A phenylalanine on a β-strand, flanked by aliphatic side chains and lying near a helix, marked this site on the target, a DNA2/NAM7 helicase-like C-terminal domain-containing protein from Cyanophyceae. All structures and binding effects here were a model's predictions, and none was measured.

Target sequence: MYFRHVPNGIYDRGGRRDNRREAAIVAQLALEHVQQVPKLSLGIIAFSEAQADAIQEQIEILGREHSDLEAFCSDSSPQFFLKALENVQGDERDVILLSVGYARDDKGKLSLNFGPLNKQGGERRLNVAVTRAKNKITLVFSIRAGDIRLLA

Starting minibinder, 71 residues: MLVFYFKSKDYDIRVRLFEKKGIFIAQISIFNKDGNEIMEIVLLFDTEREAFEFYENFKEELFDEGYEKQN

Computed backbone of the complex, before any changes:
């Protein structure tokens, strides 16, 4: 039995939960950066304004308990930016965290083609993000089990 | 936390499998031969089984690409 007419219900709830879950992981990765390599600059790029807002919220929550993160991510700090991809212009940093969102796991294989991101604008947007990193890029994906979450 | 190391002539790869805040994570770190981490891929799974299944398949792909497991 497939989902008869609730095609977006599970996706939408999973999408919003996954956005918040991914945002929390990205914020924790930012904290680890600040603690391990505080001299390196950091940029966070999200593929949507909503995801950028979610990441900002998680950084603020985490920063309440971590003053080093709060200071590093403050507006007075030139070492940091957090932007949706469409707002990234000439910004460069030593390290980039890219919150990509969903990727399908076809039998445990990861495709770097980013199937949902191969749309006309998606490939160019990814290239913009990759070129912002001087030293290292970290890509964060949320994996959905296709036959369990999408077709069960 | 489980940690696995793979080496080839061009790159070294570290795979960490762990859980954080109820999320099962596969963290793939790619190092050049100077020892610098140039890429990291962080995969978030709903279950431990999905993360392990990913790792077993990824390990076989690395063997096919000529990597040798170090541990």
């Amino acid at each position: 039995m497939y989902f008869r007419h609730v095609p977006n219900g599970i996706y939408d709830r999973g999408g919003r939960r996954d956005n918040r879950r991914e945002a929390a992981i990205v914020a924790q990765l930012a904290l680890e950066h600040v603690q391990q390599v505080p001299k390196l600059s950091l940029g966070i790029i999200a593929f949507s304004e909503a995801q950028a807002d979610a990441i900002q919220e998680q950084i603020e929550i985490l920063g309440r308990e971590h003053s080093d993160l709060e200071a590093f991510c403050s507006d007075s700090s030139p070492q940091f930016f957090l932007k949706a991809l469409e707002n990234v212009q000439g910004d460069e940093r030593d390290v980039i965290l890219l919150s990509v969102g969903y990727a399908r796991d076809d039998k445990g294989k990861l495709s770097l083609n980013f199937g949902p991101l191969n749309k006309q604008g998606g490939e160019r947007r990814l290239n913009v993000a990759v070129t912002r990193a001087k030293n290292k890029i970290t890509l964060v994906f949320s994996i959905r089990a296709g036959d369990i979450r999408l077709l069960a | 936390m489980l940690v696995f190391y793979f080496k080839s002539k061009d790159y070294d790869i570290r795979v960490r499998l762990f859980e954080k805040k109820g999320i099962f994570i596969a963290q793939i770190s790619i190092f050049n031969k100077d020892g610098n981490e140039i890429m990291e891929i962080v995969l978030l799974f709903d279950t431990e089984r999905e993360a392990f299944e990913f790792y077993e398949n990824f390990k076989e792909e690395l063997f096919d690409e000529g990597y040798e497991k170090q541990n």

The binder's fourth strand paired with that target strand, with E40, V42 and L44 making backbone hydrogen bonds to target I137, L139, F141 and I143. Binder K20, I23 and D46 met the target helix. Each variant was compared with its parent sequence, the best design up to that point.

The first edit was E to M at position 50, which I'd call a heavy loser for predicted binding. The glutamate, in the binder's first helix, had rested against target A145. With methionine, the binder could not be placed reliably, leaving no contacts to explain the loss. The edit was dropped.

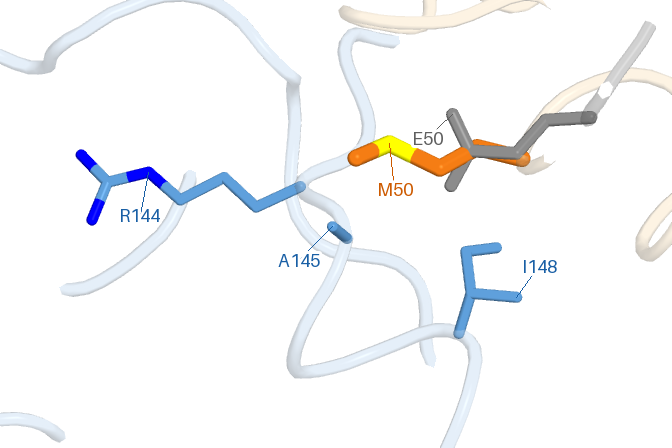
E to M at position 50 near target R144, A145 and I148, with the old side chain gray, the new one orange and target residues blue. Only one of the repeated predictions is pictured each time, with dashes for its possible hydrogen bonds; the discussion ignores those that don't recur across predictions.

With E to D at position 40 and N to H at position 57, predicted binding deteriorated sharply from the parent sequence. On the fourth strand, aspartate kept glutamate's contacts, including the salt bridge to target K136. The helix histidine newly reached target L151, and the binder shifted. Neither edit could be blamed separately, and both were discarded.

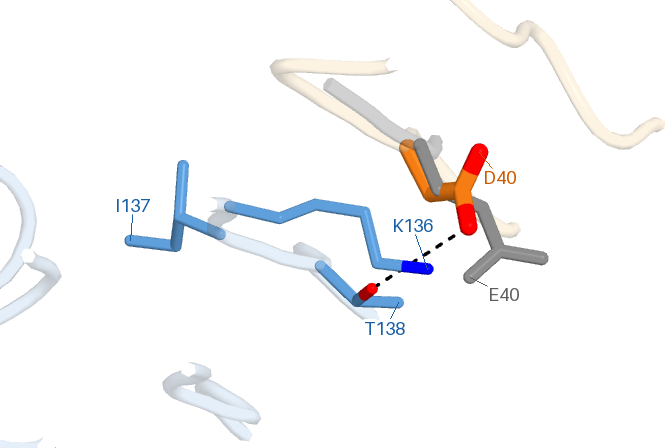
E to D at position 40, with target K136, I137 and T138.

Against the target, the variant with K to E at position 59 was predicted to perform on par with the parent sequence. Neither residue at this helix position held a target contact, which may explain why reversing the charge mattered little. New packing elsewhere, binder I38 on target P116 and binder F54 on target L110, brought no advantage, so lysine stayed.

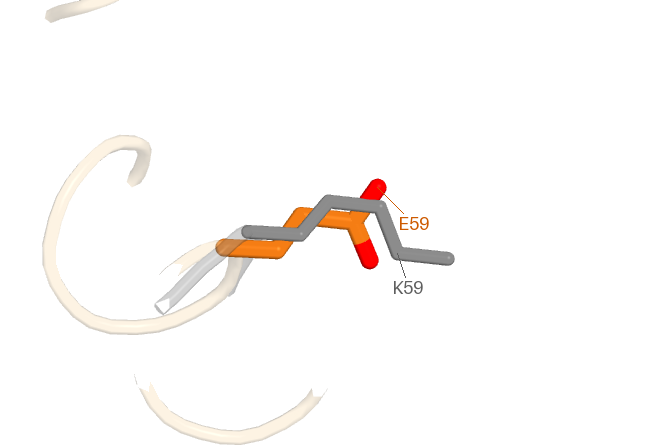
K to E at position 59, with no target residue close enough to draw.

I'd call K to H at position 20 with L to M at position 44 neutral for predicted binding. On the second strand, histidine gave up lysine's salt bridge to target E32 and only grazed I25 and Q28. Methionine preserved the fourth strand's backbone bonds while trading target V140 for R21, plausibly serving as a similar hydrophobic filler. Neither edit was kept.

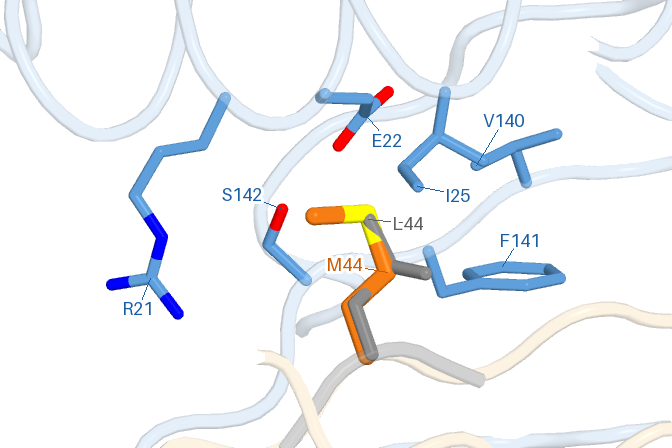
L to M at position 44, among target R21, E22, I25 and V140.

For D to Y at position 46, computed binding fell below that of the parent sequence. This loop aspartate had formed a salt bridge with target R21. Tyrosine lay against that arginine and hydrogen-bonded to target D18, but these contacts apparently could not replace the charge pair. Aspartate was retained.

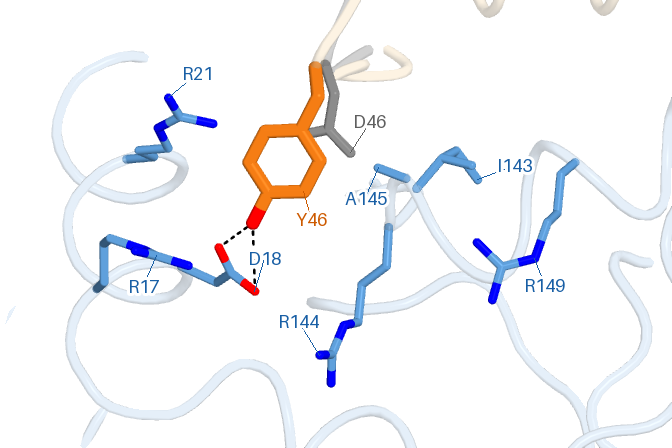
D to Y at position 46, near target D18 and R21.

The variant with E to K at position 50 performed far worse in the prediction than the parent sequence. Where glutamate had touched target A145, lysine gave no trustworthy arrangement of the complex. A positive charge near target R144 might have been unfavorable, but that would not explain the earlier loss with methionine. The edit was rejected.

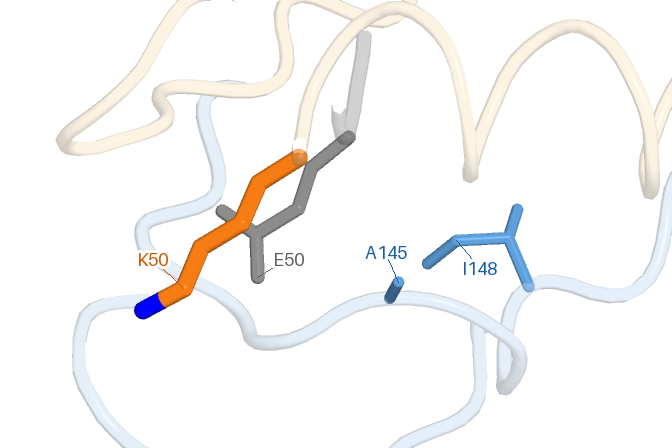
E to K at position 50, with target A145 and I148.

I'd call L to F at position 43 with L to M at position 44 a major loser for modelled binding. Both fourth-strand leucines had been engaged, the first with target F141 and I143, the second with E22, I25 and V140. The variant had no dependable pose and was dropped. Since methionine had been tolerated in another pairing, suspicion fell on the bulkier phenylalanine, though it was never tested alone.

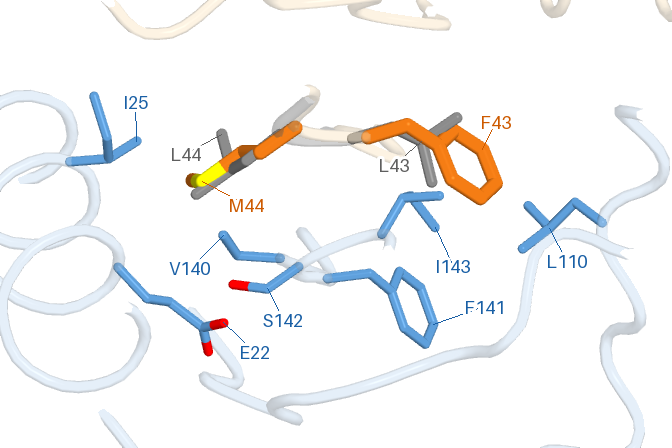
L to F at position 43 and L to M at position 44, laid onto the parent's pose near target I25, L110, F141 and I143.

After F to Y at position 58, predicted binding improved over the parent sequence. Neither ring on the binder's helix made a steady target contact in this comparison, so the contacts did not explain the gain. The added hydroxyl may have influenced how the helix settled. This variant became the parent sequence.

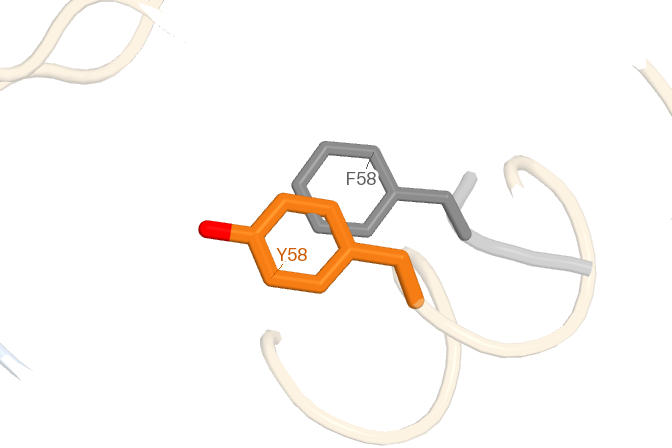
F to Y at position 58, with no target residue near enough to show.

The variant with E to Q at position 40 was computed to bind about as well as the new parent sequence. Glutamine lost the salt bridge to target K136 and the hydrogen bond to T138 but kept the strand pairing, suggesting that the backbone mattered more than the charge. A new salt bridge from binder E65 to target K119 may also have compensated. Glutamate stayed.

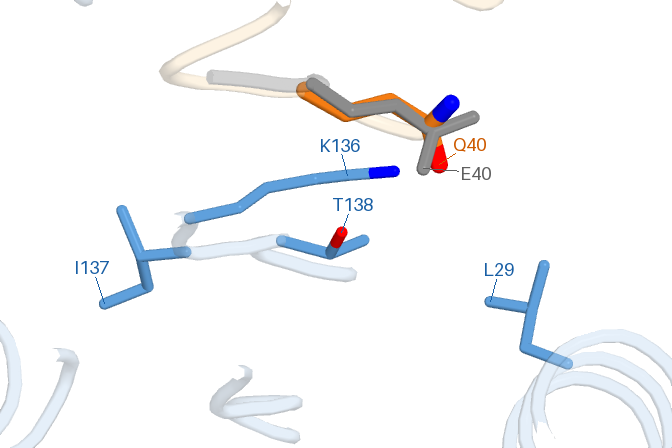
E to Q at position 40, beside target L29, K136, I137 and T138.

I'd call N to F at position 36 with E to Q at position 40 neutral for expected binding. Loop position 36 held no lasting target contact with either residue, so the ring seemingly had nothing to cover. Glutamine again kept the backbone bonds and leaned on target T138. The parent sequence stood.

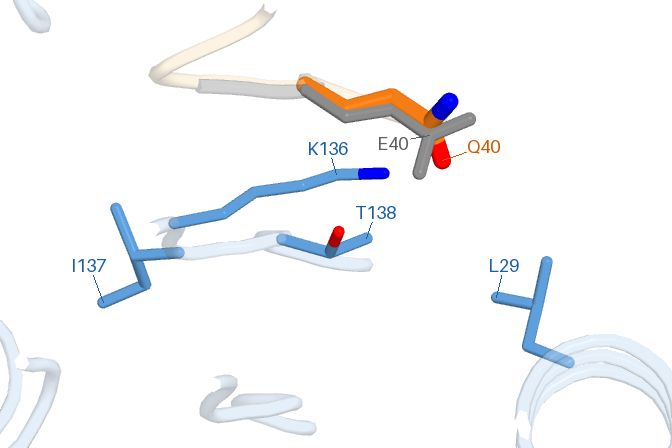
E to Q at position 40 in this double variant, with target K136, I137 and T138.

When E to Q at position 40 came with E to F at position 61, predicted binding deteriorated relative to the parent sequence. Glutamine behaved as before, while the helix phenylalanine reached target N113, which glutamate had not. Because the position 40 edit was neutral alone, the loss probably came from position 61, where a hydrophobic ring replaced a charge and met a polar partner. Both edits were dropped.

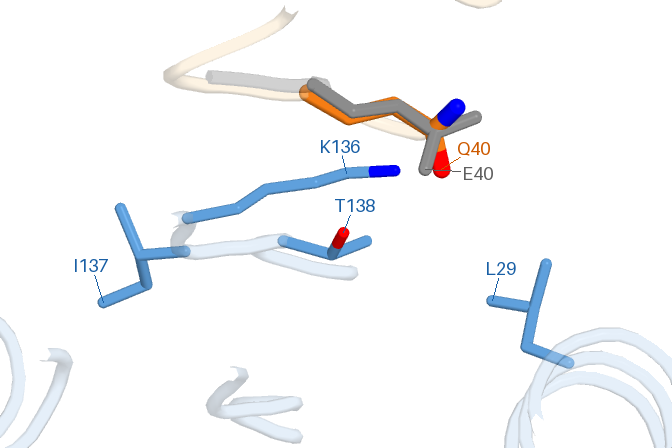
E to Q at position 40, shown against target L29, K136 and T138.

Against the target, the variant with M to F at position 39 and F to D at position 45 was predicted to perform far worse than the parent sequence. Near opposite ends of the fourth strand, M39 had contacted target L117, I137 and L139, and binder F45 had covered target I143. No reliable complex emerged. Crowding at one end or a charge against hydrophobic surface at the other could have been responsible, and neither edit was kept.

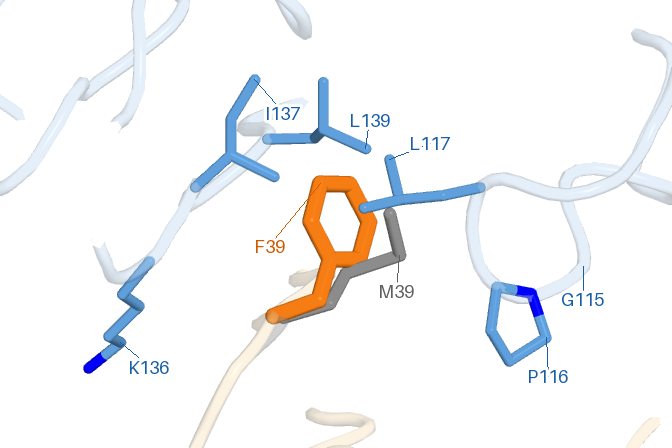
M to F at position 39, laid onto the parent's pose near target L117, I137 and L139.

I'd call K to F at position 20 with E to M at position 50 a winner for predicted binding. In the parent sequence, lysine only skimmed target Q28 and E32, whereas phenylalanine settled on I25 and Q28. Methionine extended glutamate's contact with target A145 to I143 and R144, and binder F54 met target L110. Added hydrophobic packing on both sides of the paired strands was a plausible cause. Yet the same methionine had fared very badly alone, so its effect seemed to depend on binder F20, Y58 or both. The two edits joined Y58 in the parent sequence.

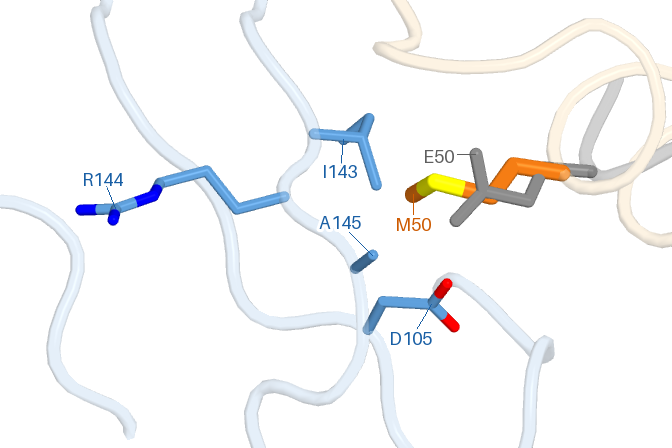
E to M at position 50, with target D105, I143, R144 and A145.

With L to Q at position 44, modelled binding dropped steeply from the parent sequence. Glutamine kept the backbone bonds and added a hydrogen bond to target S142, but lost leucine's packing against I25 and V140. Binder F54 also left target L110. An amide appeared a poor substitute for a hydrophobic group between the target's helix and strand, so leucine stayed.

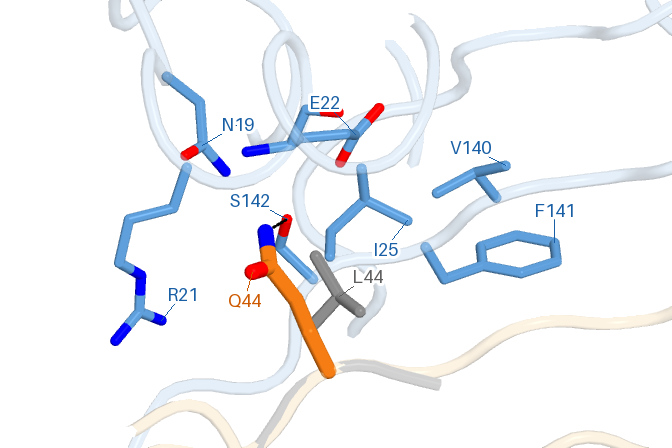
L to Q at position 44, among target E22, I25, V140 and S142.

The variant with I to L at position 13 matched the parent sequence in predicted binding. This second-strand position had no steady target contact before or after, and exchanging similarly sized hydrophobic residues presumably disturbed little. The edit was not adopted.

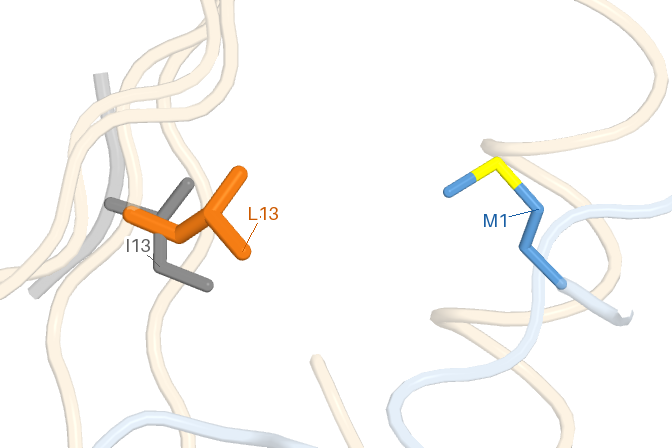
I to L at position 13, with target M1.

I'd call I to L at position 13 with D to S at position 46 a loser for computed binding. Position 13 remained disengaged, while serine merely brushed target R21 where aspartate had made a salt bridge. Binder F54 lost target L110 too. As leucine alone was neutral, the missing negative charge was the likely cause, consistent with the tyrosine variant. Both edits were set aside.

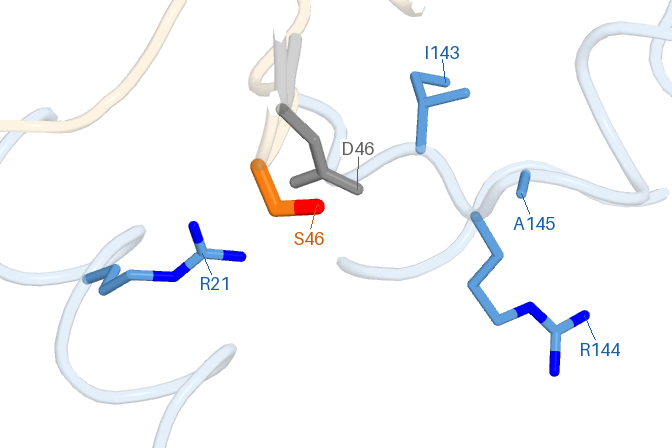
D to S at position 46, near target R21, I143 and R144.

For F to W at position 54, predicted binding remained about level with the parent sequence. The larger ring on the binder's helix gave up target L110 and made only glancing contact with S111, while binder Y11 gained packing against target L117. Either these changes offset each other or the original contact was dispensable. Phenylalanine was retained.

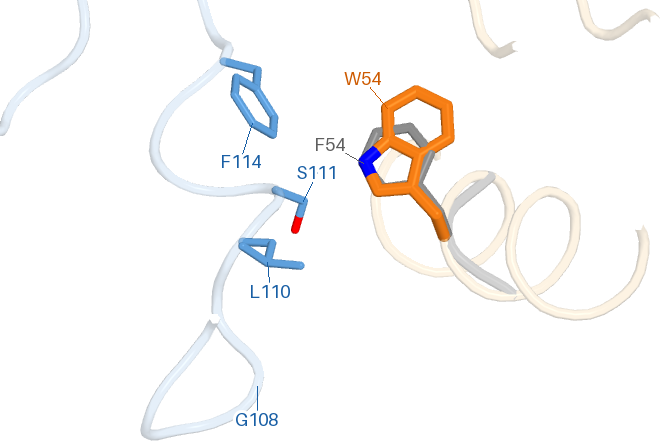
F to W at position 54, with target G108, L110, S111 and F114.

Against the target, the variant with F to I at position 20 was predicted to perform worse than the parent sequence. Isoleucine held neither of the ring's contacts with target I25 and Q28, and binder F54 slipped off target L110. Hydrophobicity alone seemed insufficient, probably because the shorter, branched side chain lacked the reach. The edit was rejected.

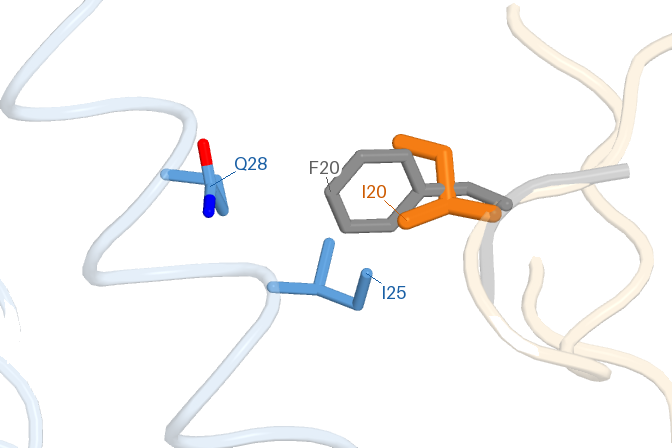
F to I at position 20, with target I25 and Q28.

I'd call I to Q at position 23 with F to V at position 45 a severe loser for predicted binding. On the third strand, glutamine still touched target R21 but lost I25. Valine scarcely reached target I143, which phenylalanine had covered, and binder L44 lost target V140. Both edits thinned the hydrophobic packing, a likely cause, though their shares could not be separated. Neither was kept.

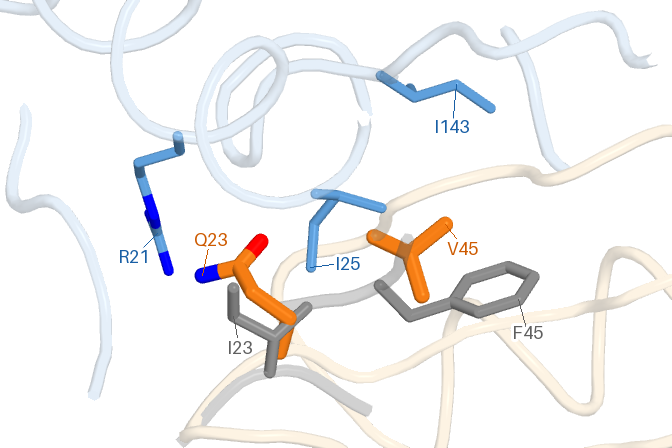
I to Q at position 23 and F to V at position 45, with target R21, I25 and I143.

The best design overall carried K to F at position 20, E to M at position 50 and F to Y at position 58. It was predicted to bind far better than the starting design, with a confidently modelled interface in which binder Y58 now rested on target L112.

Final sequence: MLVFYFKSKDYDIRVRLFEFKGIFIAQISIFNKDGNEIMEIVLLFDTERMAFEFYENYKEELFDEGYEKQN

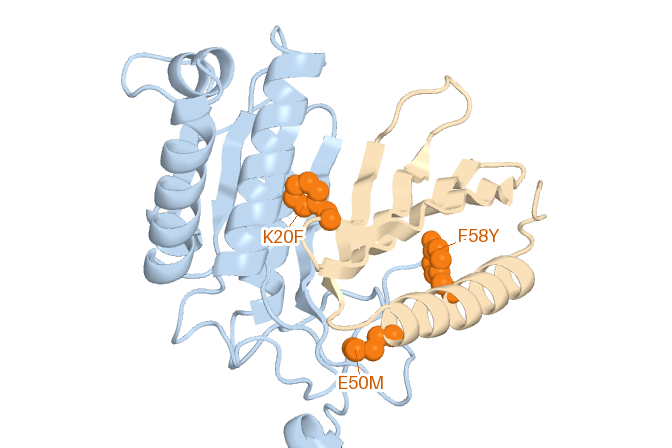
The whole final complex, with the target pale blue, the binder pale orange and the side chains that differ from the start as orange spheres.

For this target, the predictions favored a binder strand, positions 38 to 45, paired through its backbone with target I137 to I143 and lined with hydrophobic side chains. Binder M39 met target L139, binder I41 and L43 met target F141, binder V42 met target V140, and binder F45 covered target I143. Position 44 suited leucine, with methionine tolerated in one pairing, while position 40 accepted either glutamate or glutamine.

Along the target helix, they favored an aromatic ring at binder position 20, isoleucine at 23, and a negative charge at 46 facing target R21. On the binder's helix, they preferred tyrosine at 58 and accepted either phenylalanine or tryptophan at 54. Methionine at 50 was favored only in the company of binder F20 and Y58.

The predictions argued against glutamine at 44, isoleucine at 20, lysine at 50, removal of the charge at 46 and probably phenylalanine at 61. On the weaker evidence of paired edits, they also discouraged bulkier rings at 39 and 43, a polar residue at 23, a small or charged one at 45, and aspartate at 40 together with histidine at 57.